The target was a nitroreductase domain-containing protein.

Target sequence: MGSITTTATTTTNGADSFLSQITARRTFYPLNKELPISAARVQEIVGTALQQVPSSFNSQSNRVVVLFGAEHDKFWDAARDILKAIVPEAGWEATAGKMAMFRGAAGTALFFEDQTVVEGMQAKFPTYADRFPVWAGHSSGMLQFAVWTALEAEGLGANLQHYNPLVDAKVVEEWKVPATWKLTAQLVFGGKVSPDAAEKTFLPLEEKFKVYGA

Starting minibinder sequence: SDDGLDEEQEAEFDKYWPEFAAKFVKVWKKDNGDAPDAEDSEEVYEEVMEAARAILLKLLFDGF

Co-folded model of the target and the binder:
């Protein structure tokens, strides 16, 4: 009786469903306004992720605003208008095209880190003061990944954008976001226009991954 | 600056960067008009400039 091939080792552990969803998550740029799930389901996903994502000292500094429909359109119209004042004329058509592409999606999740919480932690633990902004960034990244992966597991496409700090003042004004909420990212989501993501290549795993003591 | 761009991409970026950067900062300062402490904000200014570079890279080059 020979040894069983290593392919059998991939089949039955509790992490496999999660790893499958991570593997399936890709960036999708052309999106439309169709949602394969309800807006209420999107809100449930975001809310669950927001509650469950870890944060340093359980500080719970993540904040989220989700914009649907006309509110999502308004955000990207504002970004377009701001960029029109900045982008040289020769580059404007391409920029306007990108703004129209994001606007064409169903919604946008805005991610923030509450600076009142971060600063409160800095004051409470002055030995770690320079670490709390970094750890807040880690927590925001974990939340963004969790929401992105979960939405795509439901059949949406999404892409992650970083037009902060350019748009921050408009966000405060329009949606009455506290000025102490530091915008970290914008996840654009919607129906996939194409089922295929661009082909992705990987560096060899052995260049990125070392094991000791196993 | 070395942003991992080849020479053609760097030339394209440099074509837009001076105007883009100046206007970006102008818009940012207008929106943060009573933002105090420019000296105490060196780290914030550097973050703003890094964000401006990232946004321009994203607007010029697909794949972000």
């Amino acid at each position: 009786m020979g040894s069983i091939t290593t392919t059998a080792t991939t089949t039955t552990n509790g992490a496999d469903s999660f790893l499958s969803q991570i593997t399936a998550r890709r960036t999708f740029y052309p999106l439309n306004k169709e949602l394969p799930i309800s807006a209420a389901r999107v809100q449930e996903i975001v809310g669950t992720a927001l509650q469950q994502v870890p944060s340093s000292f359980n500080s719970q500094s993540n904040r989220v605003v989700v914009l649907f429909g006309a509110e999502h359109d308004k955000f990207w119209d504002a970004a377009r208008d701001i960029l029109k004042a900045i982008v040289p004329e020769a580059g404007w058509e391409a920029t306007a095209g990108k703004m129209a592409m994001f606007r064409g999606a169903a919604g946008t999740a805005l991610f923030f880190e509450d600076q009142t919480v971060v600063e409160g932690m800095q004051a409470k633990f002055p030995t770690y003061a320079d670490r709390f902004p970094v750890w807040a960034g880690h927590s925001s990244g974990m939340l963004q990944f969790a929401v992105w992966t979960a939405l795509e597991a439901e059949g949406l496409g999404a892409n992650l954008q970083h037009y902060n700090p350019l748009v921050d003042a408009k966000v405060v004004e329009e949606w009455k976001v506290p000025a102490t909420w530091k915008l970290t990212a914008q996840l654009v989501f919607g129906g996939k226009v194409s089922p295929d993501a661009a082909e992705k290549t990987f560096l060899p795993l052995e260049e990125k991954f070392k094991v000791y003591g196993a | 600056s070395d942003d991992g761009l080849d020479e053609e991409q760097e030339a394209e970026f440099d074509k837009y960067w001076p105007e883009f950067a100046a206007k970006f900062v102008k818009v940012w300062k207008k929106d943060n008009g009573d933002a105090p402490d420019a000296e105490d904000s060196e780290e914030v200014y550097e973050e703003v400039m890094e964000a401006a570079r990232a946004i321009l890279l994203k607007l010029l080059f697909d794949g972000f």

All structures and outcomes described here were computed from a structural model, so they are plausible predictions that no measurement has verified.

The first mutant swapped V to Y at position 48, in the binder's second helix, where the valine had no lasting contact with the target. Predicted binding was greatly reduced. The tyrosine reached target P165, but binder F20 lost its contact with target P88, suggesting that the bulky ring shifted how the helices sat. The starting sequence remained the working design.

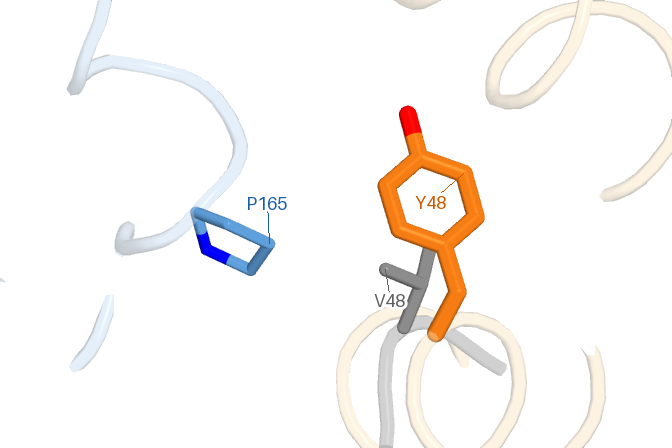
V to Y at position 48 beside target P165, with the old side chain in gray, the new one in orange and the target in blue. Throughout, dashed lines are the polar contacts of just the one model drawn; a bond that most other predictions lack is treated as absent in the text.

Next came L to W at position 59, also in the second helix. The leucine lay against target T95 and Y163, and its backbone hydrogen-bonded to target K98. This mutant was predicted to bind far worse and was dropped. It could not be placed reliably on the target, perhaps because tryptophan was too large for the leucine's space.

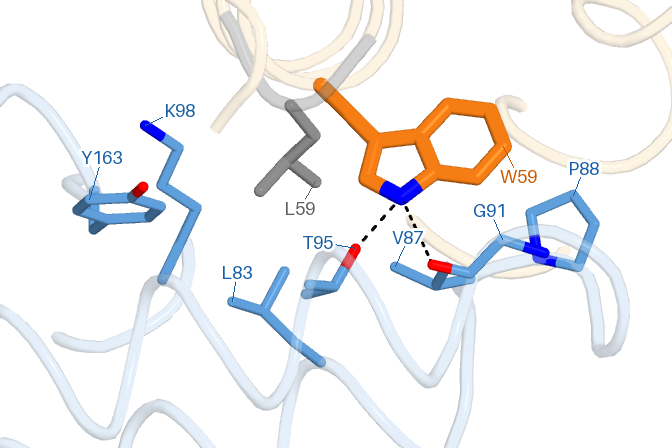
L to W at position 59, among target residues including T95, K98 and Y163.

In the first helix, K to N at position 23 replaced a lysine that rested on target I86. Predicted binding improved, and the swap entered the working design. The asparagine kept that contact and added a hydrogen bond to the I86 backbone, which its short amide side chain was probably well placed to reach.

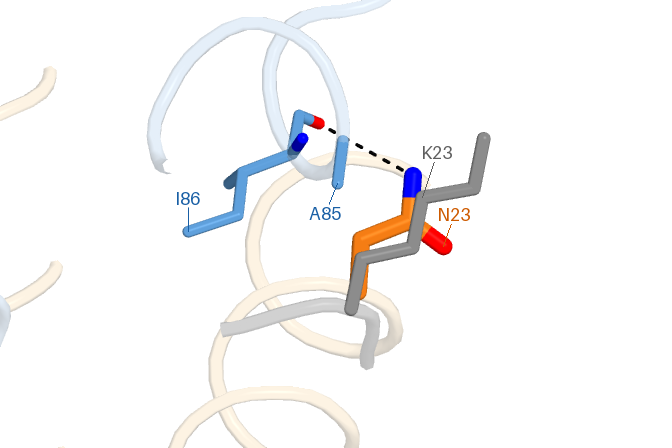
K to N at position 23, next to target A85 and I86.

F to L at position 24 was paired with L to K at position 59. The first-helix phenylalanine touched target I86 and L166, while the leucine met target T95, Y163 and K98. The pair was far inferior by the score and was discarded. No dependable binding arrangement emerged. Burying a charge and shrinking a hydrophobic side chain could each have contributed.

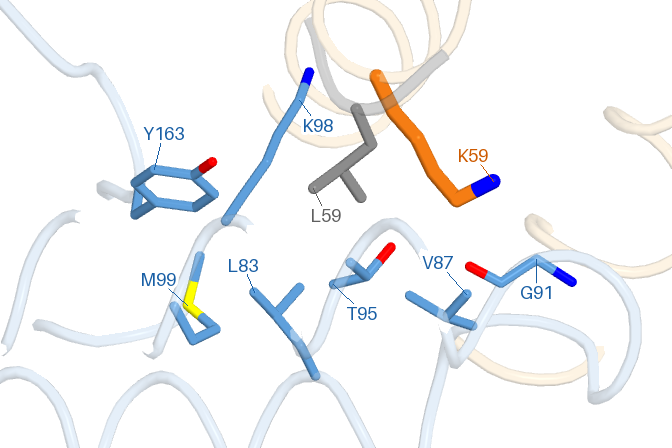
L to K at position 59, with target residues including L83, T95 and Y163.

Another mutant combined D to Q at position 31 with K to Q at position 58, one in each helix. The aspartate touched target A169; the lysine touched target Q161 and bonded through its backbone to target K98. The mutant was predicted to bind better, so both swaps were kept. Binder Q31 now hydrogen-bonded to the backbone of target L166. Binder Q58 retained the K98 bond, settled against target H162 and bonded to its backbone. Neutral amides seemed to suit these exposed backbone groups, though neither swap was tested alone.

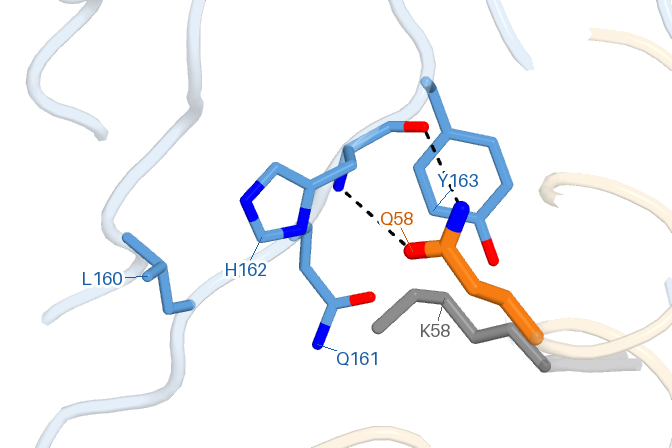
K to Q at position 58, alongside target L160, Q161, H162 and Y163.

N to L at position 23 came with F to L at position 64, in the binder's tail. The asparagine bonded to target I86, and the phenylalanine lay on target H162 with a backbone hydrogen bond to target Y29. Predicted binding fell sharply, and neither swap was kept. Binder L23 still touched I86 but could not form the side-chain hydrogen bond, while L64 only grazed target T27 and Y29. Either loss might have mattered.

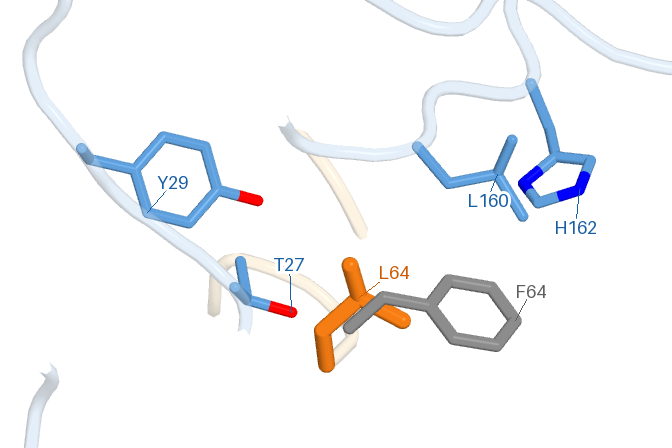
F to L at position 64, near target T27, Y29, L160 and H162.

Two first-helix swaps followed, Y to E at position 16 and F to W at position 24. The tyrosine covered target P88, A90 and G91, and the phenylalanine bridged target I86 and L166. Together they were expected to hurt, and the working design stood. Binder W24 held both contacts, but E16 scarcely reached target P88 and G91. Losing the tyrosine ring was a plausible cause, though the larger tryptophan could not be cleared. New contacts from binder V27 to target A85 and from the binder F61 backbone to target K98 did not compensate.

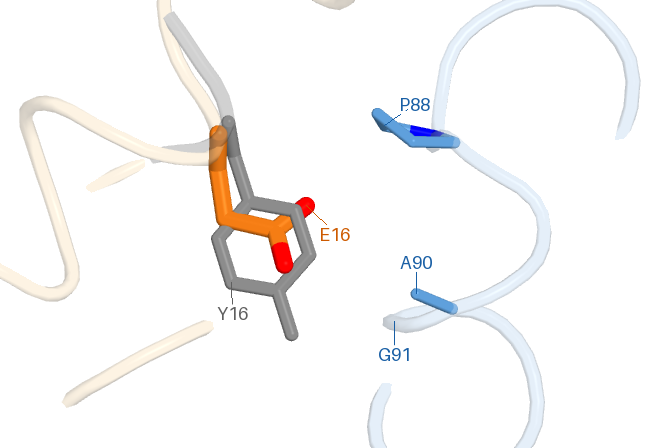
Y to E at position 16, by target P88, A90 and G91.

The next mutant carried N to F at position 23 and Q to D at position 58. The old amides bonded to the target backbone at I86 and H162, respectively. By the score it was greatly inferior, and it was set aside. Its placement on the target was too uncertain to read contacts from, but neither new side chain could donate a hydrogen bond, which may explain the decline.

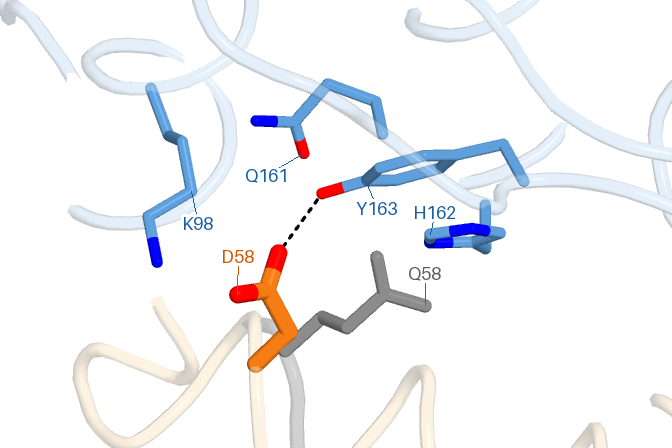
Q to D at position 58, with target K98, Q161, H162 and Y163.

V to L at position 27 and Q to V at position 31 altered neighboring turns of the first helix. The original valine touched target I86, and the glutamine bonded to the backbone of target L166. Predicted binding was reduced, so both were left out. Binder L27 still met I86, whereas V31 merely brushed target A169. In the binder's tail, F61 gained a backbone bond to target K98 and F64 reached target W148, but D62 lost its salt bridge to K98. The lost polar contacts may have outweighed the gains.

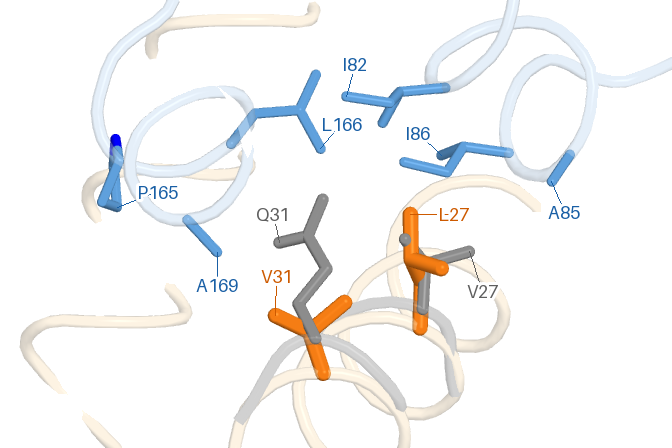
V to L at position 27 and Q to V at position 31, with target residues including I86, L166 and A169.

F to E at position 24 was tried with F to W at position 64. The first ring contacted target I86 and L166, while the tail residue engaged target Y29 and H162. The combination was expected to hurt badly and was not adopted. Binder E24 kept I86 but lost L166; W64 lay against target L160 and H162, its backbone bonding to target T27. A charge on a hydrophobic patch seemed the likelier problem, although the effects were not separated.

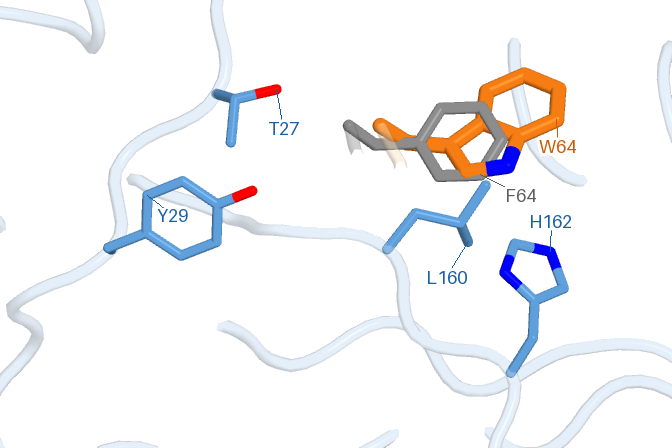
F to W at position 64, beside target T27, Y29, L160 and H162.

In the loop between the binder's helices, D to L at position 34 and D to L at position 40 replaced aspartates with no persistent target contact. This mutant was superior by the score and became the working design. Neither leucine engaged the target steadily either, so the contacts did not explain the gain.

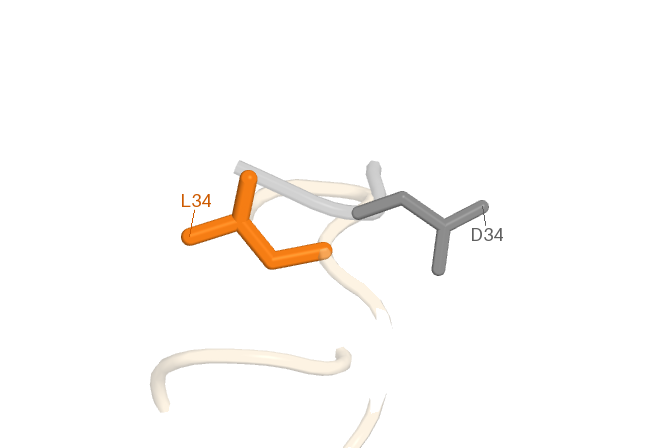
D to L at position 34, with no target residue near enough to be drawn.

Y to F at position 16 was combined with E to D at position 19, in the first helix. Both old residues touched target P88, and the tyrosine also met target A90 and G91. Predicted binding was essentially unchanged, and the swaps were not retained. All those contacts survived, suggesting that the hydroxyl and the longer acid added little.

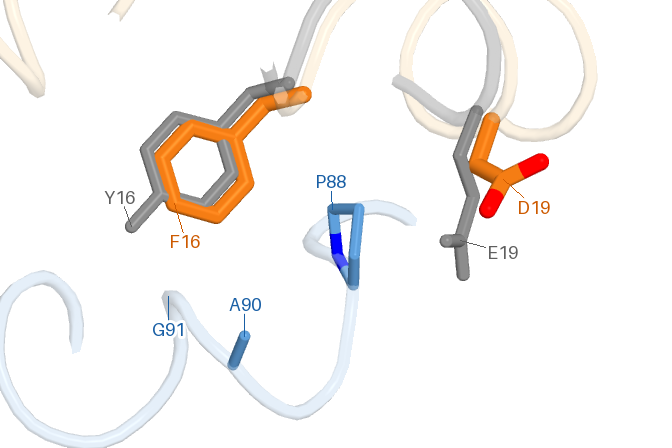
Y to F at position 16 and E to D at position 19, near target P88, A90 and G91.

The tail then received F to W at position 61 and D to N at position 62. The phenylalanine skimmed target K98, while the aspartate formed a salt bridge with it and leaned on target Y29. The mutant was about level by the score, leaving the working design as it was. Binder W61 remained peripheral, and N62 kept the Y29 contact and hydrogen-bonded to K98, apparently an adequate substitute for the charge pair.

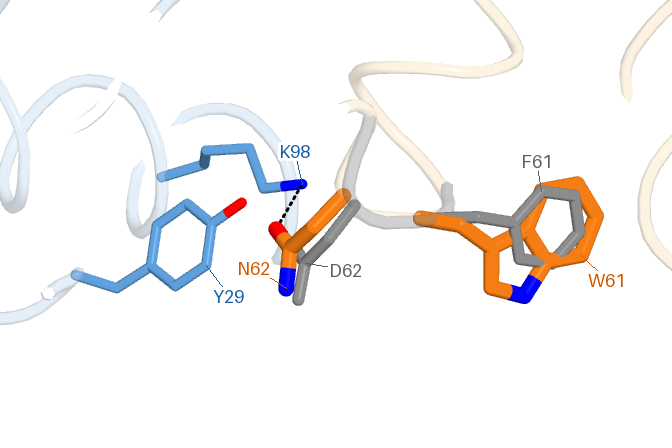
F to W at position 61 and D to N at position 62, with target Y29 and K98.

D to E at position 3 accompanied A to D at position 51. The aspartate, in the binder's opening loop, had no regular target partner, and the second-helix alanine touched target P165. The pair was expected neither to help nor to hurt appreciably and was not carried forward. Binder E3 stayed unengaged and D51 still met P165, possibly at a spot open enough to leave its charge in water.

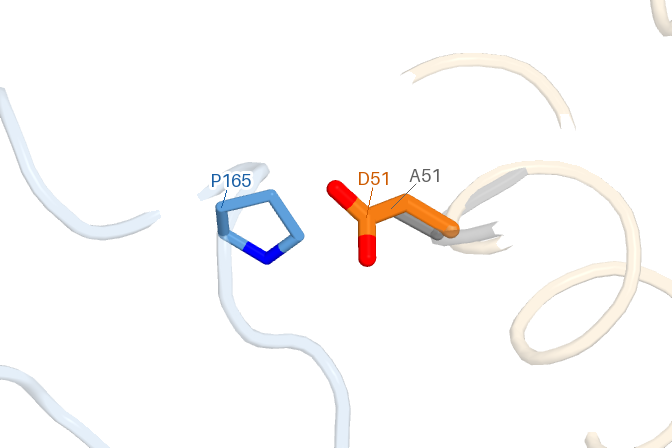
A to D at position 51, next to target P165.

Y to F at position 16 returned with G to V at position 63. The tyrosine sat over target P88, A90 and G91, and the tail glycine made no stable contact. Predicted binding stayed about the same, and so did the working design. Binder F16 preserved the ring's contacts and V63 found no partner, again suggesting a dispensable hydroxyl. An added bond from the binder F61 backbone to target K98 brought no evident benefit.

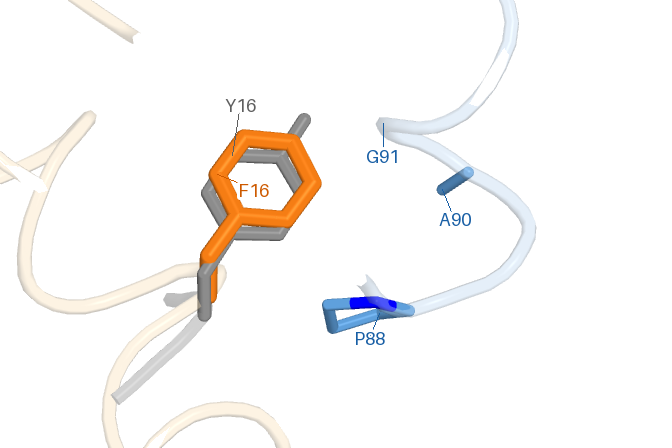
Y to F at position 16, over target P88, A90 and G91.

The best design carried K to N at position 23, D to Q at position 31, D to L at positions 34 and 40, and K to Q at position 58. It was predicted to bind far better than the start, with a confidently modelled interface.

Final sequence: SDDGLDEEQEAEFDKYWPEFAANFVKVWKKQNGLAPDAELSEEVYEEVMEAARAILLQLLFDGF

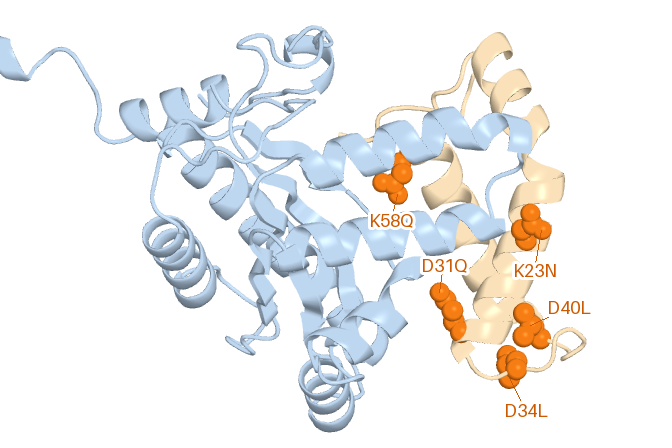
The whole final complex, with the target in pale blue, the binder in pale orange and side chains that differ from the start as orange spheres.

Overall, the predictions favored a hydrophobic binder face edged with amides that reached the target's backbone. Binder F20, F24 and V27 gathered around target I86, while binder I55 and L59 met target Y163. Either tyrosine or phenylalanine served at position 16, and F64 rested on target L160 and H162. Binder N23, Q31 and Q58 bonded to the backbones of target I86, L166 and H162, respectively, though only N23 was isolated as an improvement. Position 62 tolerated an acid or an amide facing target K98, and leucines at 34 and 40 were favored together for unclear reasons.

The predictions disfavored large rings at binder positions 48 and 59. On the weaker evidence of paired swaps, they also argued against charges at 16, 24 or 59, a smaller side chain at 64, and replacing the backbone-binding amides with hydrophobic or acidic residues.